# Designing a nanobody against an Anaerostipes Se/S carrier protein-like domain

A lysine projecting from a target helix was the most distinctive residue of this site, with acidic, basic and aromatic side chains of the nanobody gathered around it. The target was a putative Se/S carrier protein-like domain-containing protein from an unclassified Anaerostipes, or possibly one domain of it.

Target sequence: MREKTKKLVVTFETTTGAIKMETLCKEHNISGRLIPVPKQITAGCGMAWCTEPEKEKNLKEFMLKQKIIWEGIYTVLI

Starting nanobody (VHH): QVQLVESGGGLVQVGGSLRLSCVVSGSILDDDFLGWYRQAPGKRREMVADIIGSGLAAYAGSVKGRFTISRDNAKKTSYLQMNNVKPEDTGVYYCRLLSDESYWGQGTQVTVSS

Computed backbone of the complex, before any changes:
Amino acid sequence: MREKTKKLVVTFETTTGAIKMETLCKEHNISGRLIPVPKQITAGCGMAWCTEPEKEKNLKEFMLKQKIIWEGIYTVLI
Amino acid sequence: QVQLVESGGGLVQVGGSLRLSCVVSGSILDDDFLGWYRQAPGKRREMVADIIGSGLAAYAGSVKGRFTISRDNAKKTSYLQMNNVKPEDTGVYYCRLLSDESYWGQGTQVTVSS
Repeated sequence: MREKTKKLVVTFETTTGAIKMETLCKEHNISGRLIPVPKQITAGCGMAWCTEPEKEKNLKEFMLKQKIIWEGIYTVLI
Repeated sequence: QVQLVESGGGLVQVGGSLRLSCVVSGSILDDDFLGWYRQAPGKRREMVADIIGSGLAAYAGSVKGRFTISRDNAKKTSYLQMNNVKPEDTGVYYCRLLSDESYWGQGTQVTVSS
């Protein structure tokens, strides 16, 4: 059984925003993947970007440079 | 050793304003983030605002247009100006320094009353 670990999760107001995040991260070799928004964050539907917590500072710098707008940033066990 | 001390929390009426301050002891770099997070009862701690040394800032959608983060690099201080507060803004507000590691303040209570 897979052991849960802490992950950094970035949420977006729209699916288009989440797809933009994924596209830009792939273009710039930024690690991570899209996941459904974890229920620990919200009961609603949506997509979020998931990566390692150690990447947080670099990810935030990247998002600011690319003018990516996020809704929230969380650390959760998944 | 880095320490963060918040001040300015308290009771504020709906629609009112409040200013939080966070003083950092220790070194801060221009590419470090100073931020404000909050935790409402029964909810996870969430990002409210972040600012880097150049002054470039990001906000949670729920506070955009109402809250403003600023940073005085000479005083090693971040400020959160909270305007037009709503009941959902109630919670404990934490100052954060994100450098190679993450450092947190003790938290300051903000309570929005009608």

All structures and outcomes here were computed by a prediction model, not measured, and real binding may differ. Residues are numbered sequentially, without an antibody numbering scheme.

That lysine, target Lys60, initially formed a salt bridge with binder Asp50 and a hydrogen bond with binder Tyr37. Its helix also carried Glu56, Lys57, Glu61 and Leu64, mixing both charges with nonpolar surface. On a nearby loop, target Trp70 lay against binder Met47 and Ala58. Each replacement was made in the current lead, the best design so far, and compared with it.

## Design 1: F33G

Replacing Phe33 in CDR1 with glycine sharply decreased predicted affinity. The ring had rested on target Lys57, Lys60, Glu61 and Leu64, and the variant could not be placed reliably. Charged side chains have nonpolar stems, and glycine probably left these uncovered.

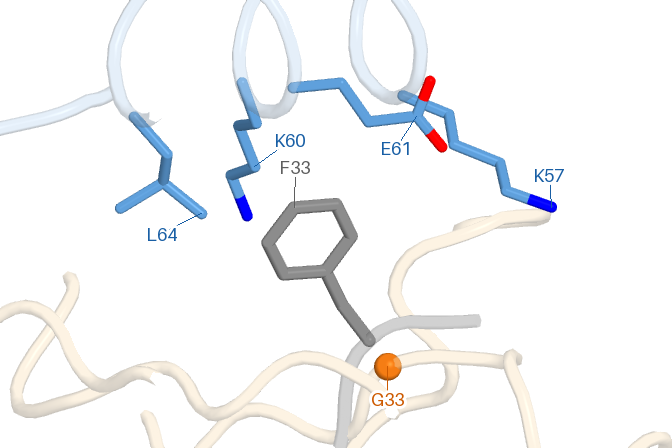
F33G overlaid on the earlier pose, with the old side chain gray, the new residue orange, and target Lys57, Lys60, Glu61 and Leu64 blue. Only one of the repeated predictions is pictured each time, with dashes for its possible hydrogen bonds; a bond that most other predictions lack is treated as absent in the text.

## Design 2: L98F

Phenylalanine in place of Leu98 in CDR3 was expected to hurt. Leucine had lain against target Glu56 and Lys57. The new pose was uncertain, but a bulkier ring may have fitted poorly among these charged residues.

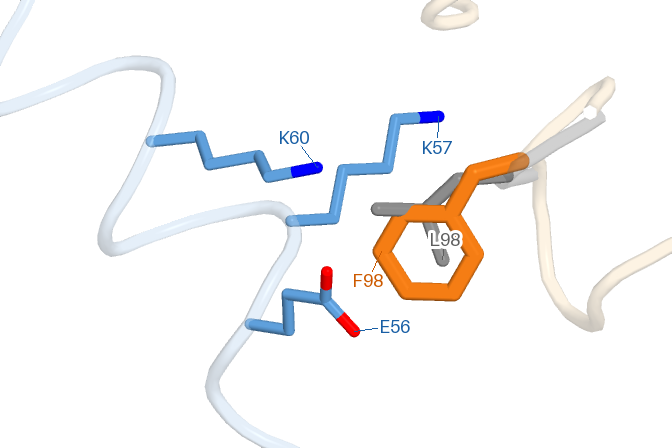
L98F beside target Glu56, Lys57 and Lys60.

## Design 3: L98K

Lysine at the same position brought a large predicted loss. No dependable model showed what replaced the leucine contacts. Repulsion from target Lys57 and Lys60 plausibly outweighed any attraction to Glu56.

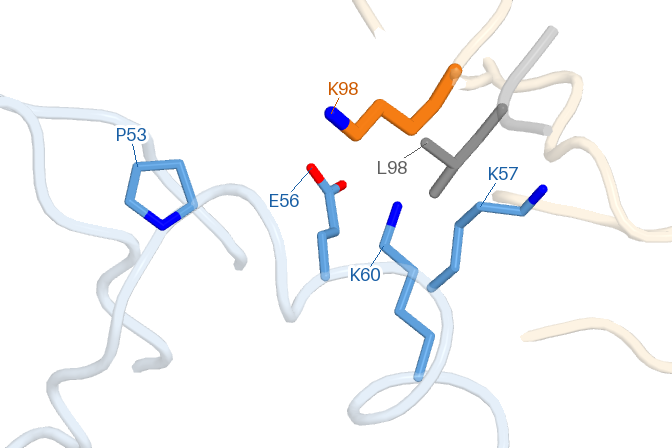
L98K with target Pro53, Glu56, Lys57 and Lys60.

## Design 4: R96K

Predicted affinity increased when Arg96 in CDR3 became lysine. Both side chains formed a salt bridge with target Glu56 while sitting near the like charge of Lys60. The new contacts appeared elsewhere: binder Met47, Ile52 and Ala60 met target Lys60, Leu64 and Trp70, respectively. The smaller charged group may have let the surfaces settle closer. R96K was carried forward in the current lead.

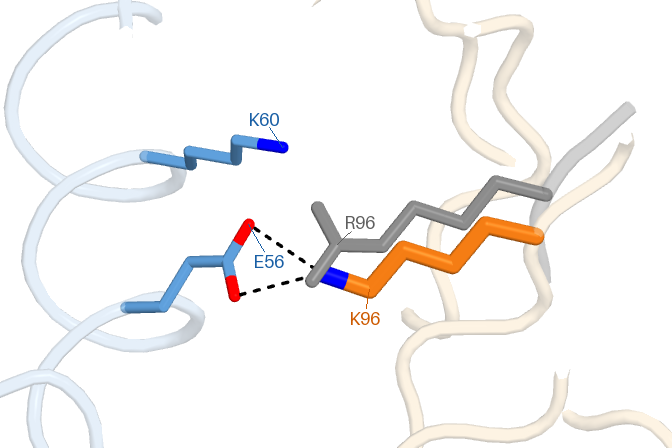
R96K near target Glu56 and Lys60.

## Design 5: S99D

The modelled interface deteriorated badly with aspartate replacing Ser99 in CDR3. Serine had only grazed target Lys57, and the variant had no trustworthy pose. An acid near a lysine might look favorable, so the contacts did not explain this result.

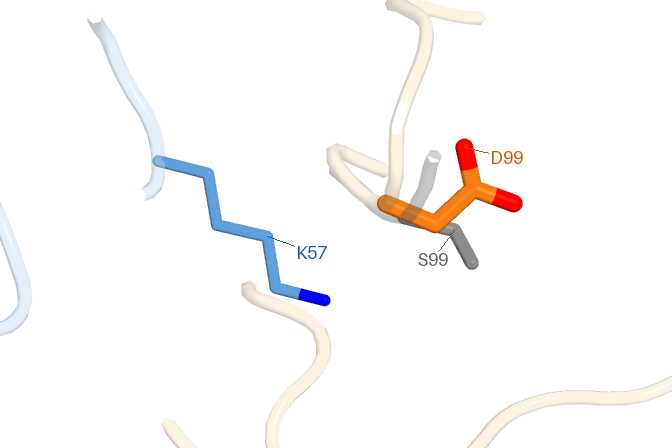
S99D next to target Lys57.

## Design 6: D50R

Exchanging Asp50 in CDR2 for arginine was expected to hurt greatly. The replacement removed the acid paired with target Lys60. Although the resulting geometry was unresolved, it probably turned an attraction into a repulsion.

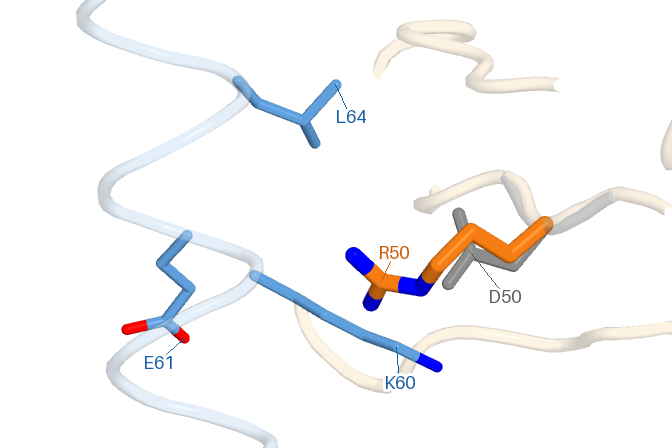
D50R superimposed on the earlier pose, with target Lys60, Glu61 and Leu64.

## Design 7: L98D

Aspartate in place of Leu98 produced a large predicted gain. Where leucine had offered only packing against target Glu56 and Lys57, aspartate lay against Lys57 and Lys60 and formed a salt bridge with Lys60. This pairing apparently outweighed the nearby negative charge of Glu56.

The nanobody also shifted. Its framework Tyr37 gained a hydrogen bond to target Trp70 and lost one to Glu56, while its Arg44 left target Val76 and formed a salt bridge with Glu71. Like charges separated at binder Asp31 and target Glu61 but approached at binder Glu46 and target Glu71. The current lead became R96K/L98D.

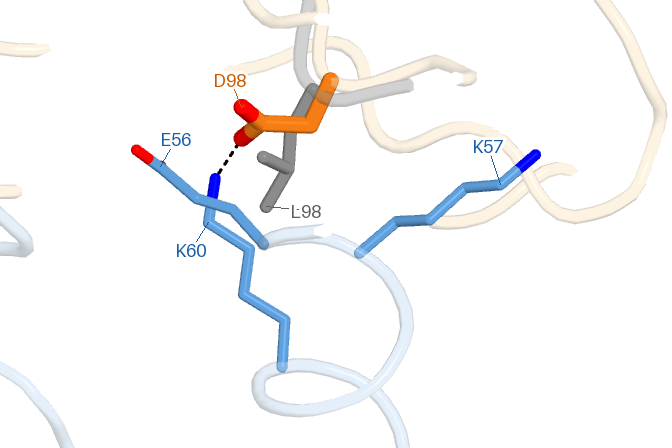
L98D with target Glu56, Lys57 and Lys60, the old binder overlaid on the new pose.

## Design 8: D100F

Changing Asp100 in CDR3 to phenylalanine decreased predicted affinity steeply. Aspartate had formed salt bridges with target Lys55 and Lys57, whereas the uncharged ring scarcely reached Lys55. Binder Tyr37 also lost its hydrogen bond to target Lys60. The missing charge was the likeliest cause.

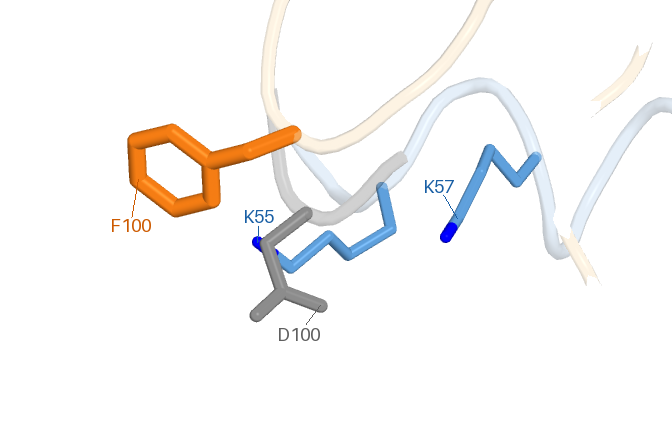
D100F beside target Lys55 and Lys57.

## Design 9: D50Y

A large predicted loss followed the replacement of Asp50 with tyrosine. Aspartate had paired with target Lys60 and touched Trp70, while the variant found no convincing placement. As with arginine, the position had probably lost a useful charge and gained awkward bulk.

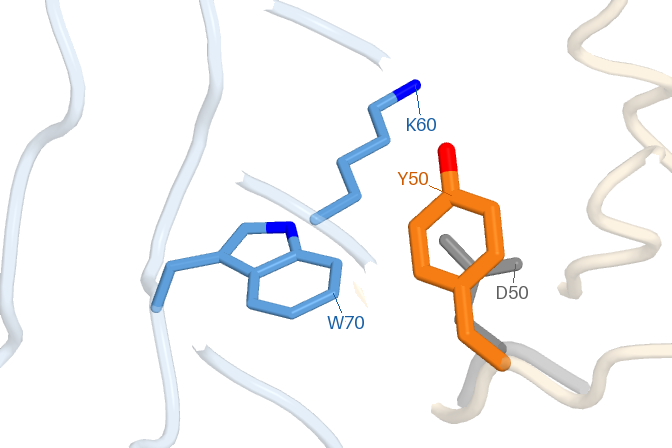
D50Y with target Lys60 and Trp70.

## Design 10: F33P

With proline replacing Phe33, the modelled interface deteriorated severely. Proline still touched target Lys57 and Lys60 but no longer reached Glu61 or Leu64, and binder Asp31 lost its salt bridge to target Lys57. The small, constrained ring may have both covered less helix and reshaped CDR1.

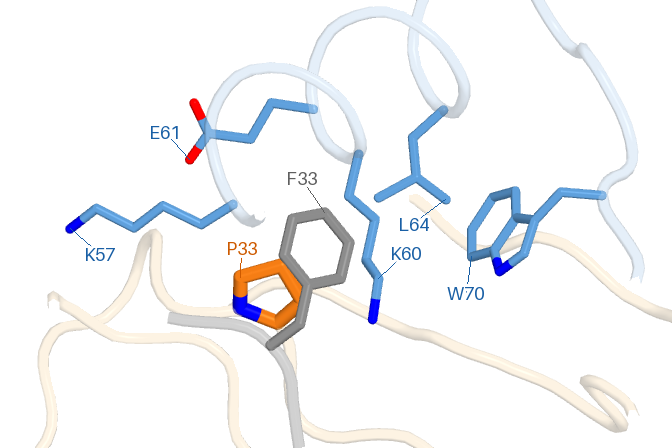
F33P among target Lys57, Lys60, Glu61, Leu64 and Trp70.

## Design 11: D31F

Phenylalanine instead of Asp31 in CDR1 was expected to hurt substantially. Aspartate had rested on target Lys57 and formed a salt bridge with it. The variant's pose was unreliable, but a neutral ring could not keep that bridge, which likely mattered.

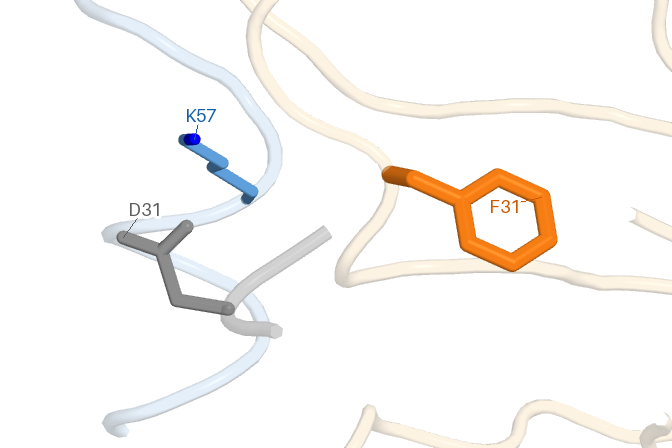
D31F laid over the earlier pose, beside target Lys57.

## Design 12: K96R

Returning Lys96 to arginine, with Asp98 retained, greatly decreased predicted affinity. The salt bridge to target Glu56 and the proximity to Lys60 both persisted. However, the pose moved, breaking the hydrogen bonds from binder Tyr37 to target Lys60 and Trp70 and the bridge from binder Arg44 to target Glu71. Since the charge was unchanged, side-chain shape seemed to influence how the framework sat.

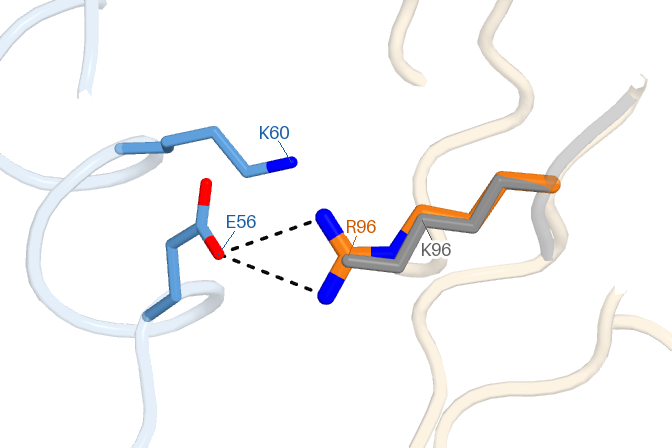
K96R with target Glu56 and Lys60, the old binder superimposed on the new pose.

## Design 13: D98N

Converting Asp98 to asparagine caused a heavy predicted loss. The amide lay against target Glu56, Lys57 and Lys60, but the salt bridge to Lys60 became a hydrogen bond. Binder Tyr37 also lost its bonds to target Lys60 and Trp70. Because the two residues are similar in size, this suggested that aspartate's advantage came largely from its charge.

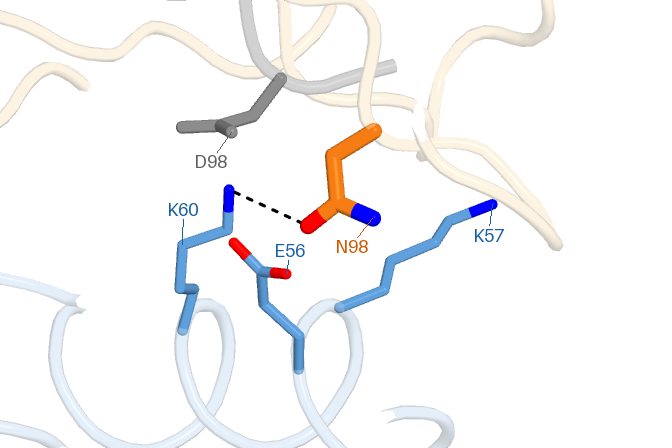
D98N against target Glu56, Lys57 and Lys60.

## Design 14: F33L

Predicted affinity fell far when leucine replaced Phe33. Without the ring that had spanned the target helix from Lys57 to Leu64, no clear binding arrangement emerged. Nonpolar character alone was apparently insufficient.

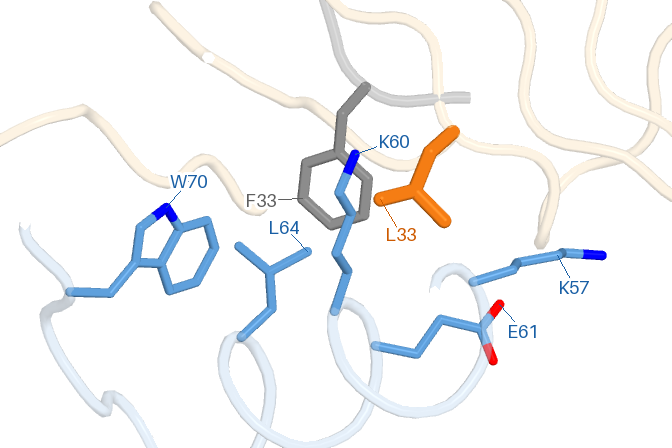
F33L with target Lys57, Lys60, Glu61, Leu64 and Trp70.

## Design 15: A58P

Proline in place of Ala58 in CDR2 was expected to hurt badly. Both residues touched target Trp70, so the local contact did not explain the difference. Elsewhere, binder Tyr37 lost its hydrogen bond to target Lys60, and binder Ile52 its contact with target Glu61. A backbone constraint may have disturbed these neighbors.

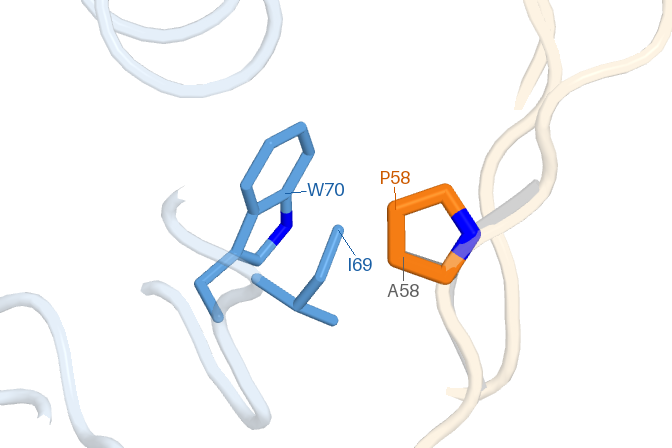
A58P near target Ile69 and Trp70, the old binder overlaid on the new pose.

## Design 16: F33Y

The modelled interface deteriorated strongly when Phe33 became tyrosine. The ring kept its contacts with target Lys57, Lys60 and Leu64, but traded packing against Glu61 for a hydrogen bond to that residue's backbone. Binder Tyr37 lost its bond to target Lys60, and binder Ile52 left target Glu61. Making room for the hydroxyl probably cost more than its bond returned.

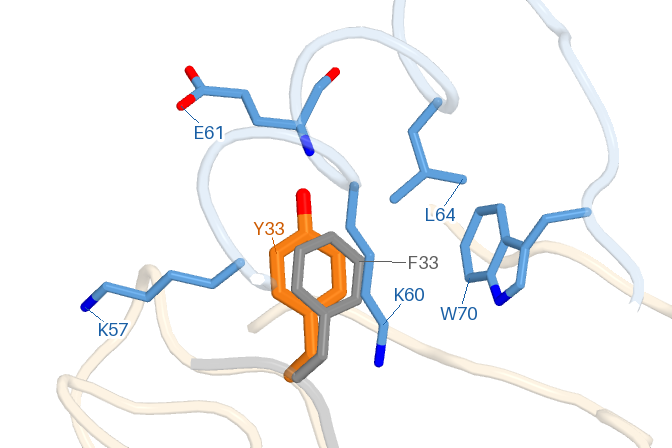
F33Y facing target Lys57, Lys60, Glu61, Leu64 and Trp70.

## The final design and what the target favored

The best design was R96K/L98D, which had a confidently modelled interface and a large predicted gain over the start.

Final sequence: QVQLVESGGGLVQVGGSLRLSCVVSGSILDDDFLGWYRQAPGKRREMVADIIGSGLAAYAGSVKGRFTISRDNAKKTSYLQMNNVKPEDTGVYYCKLDSDESYWGQGTQVTVSS

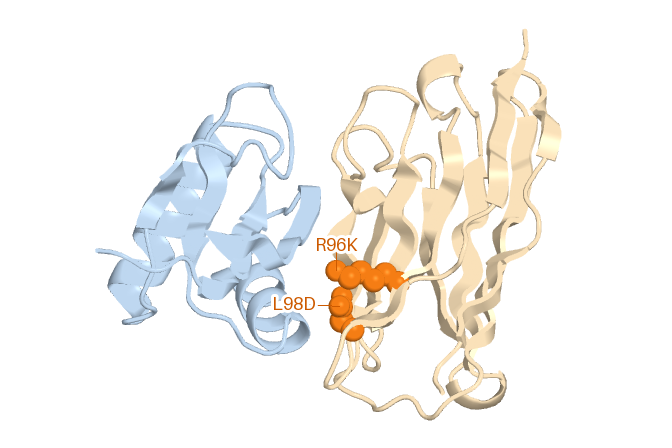
The whole final complex, with the target pale blue, the binder pale orange and the R96K/L98D side chains as orange spheres.

The predictions favored binder acids facing the target's lysines: Asp50 and Asp98 at Lys60, Asp31 at Lys57, and Asp100 at Lys55 and Lys57. Opposite target Glu56, they preferred lysine to arginine at binder position 96. Across the helix, phenylalanine at binder position 33 outperformed every alternative tried. The binder's framework Tyr37 and Arg44 supplied further polar contacts, although neither was tested by replacement.

The models argued against removing the tested acids, putting positive charge or aromatic bulk at binder positions 50 or 98, and introducing proline at 33 or 58. Extra negative charge was not favored everywhere, as S99D showed. It was expected to help where the acid could pair directly with a target lysine.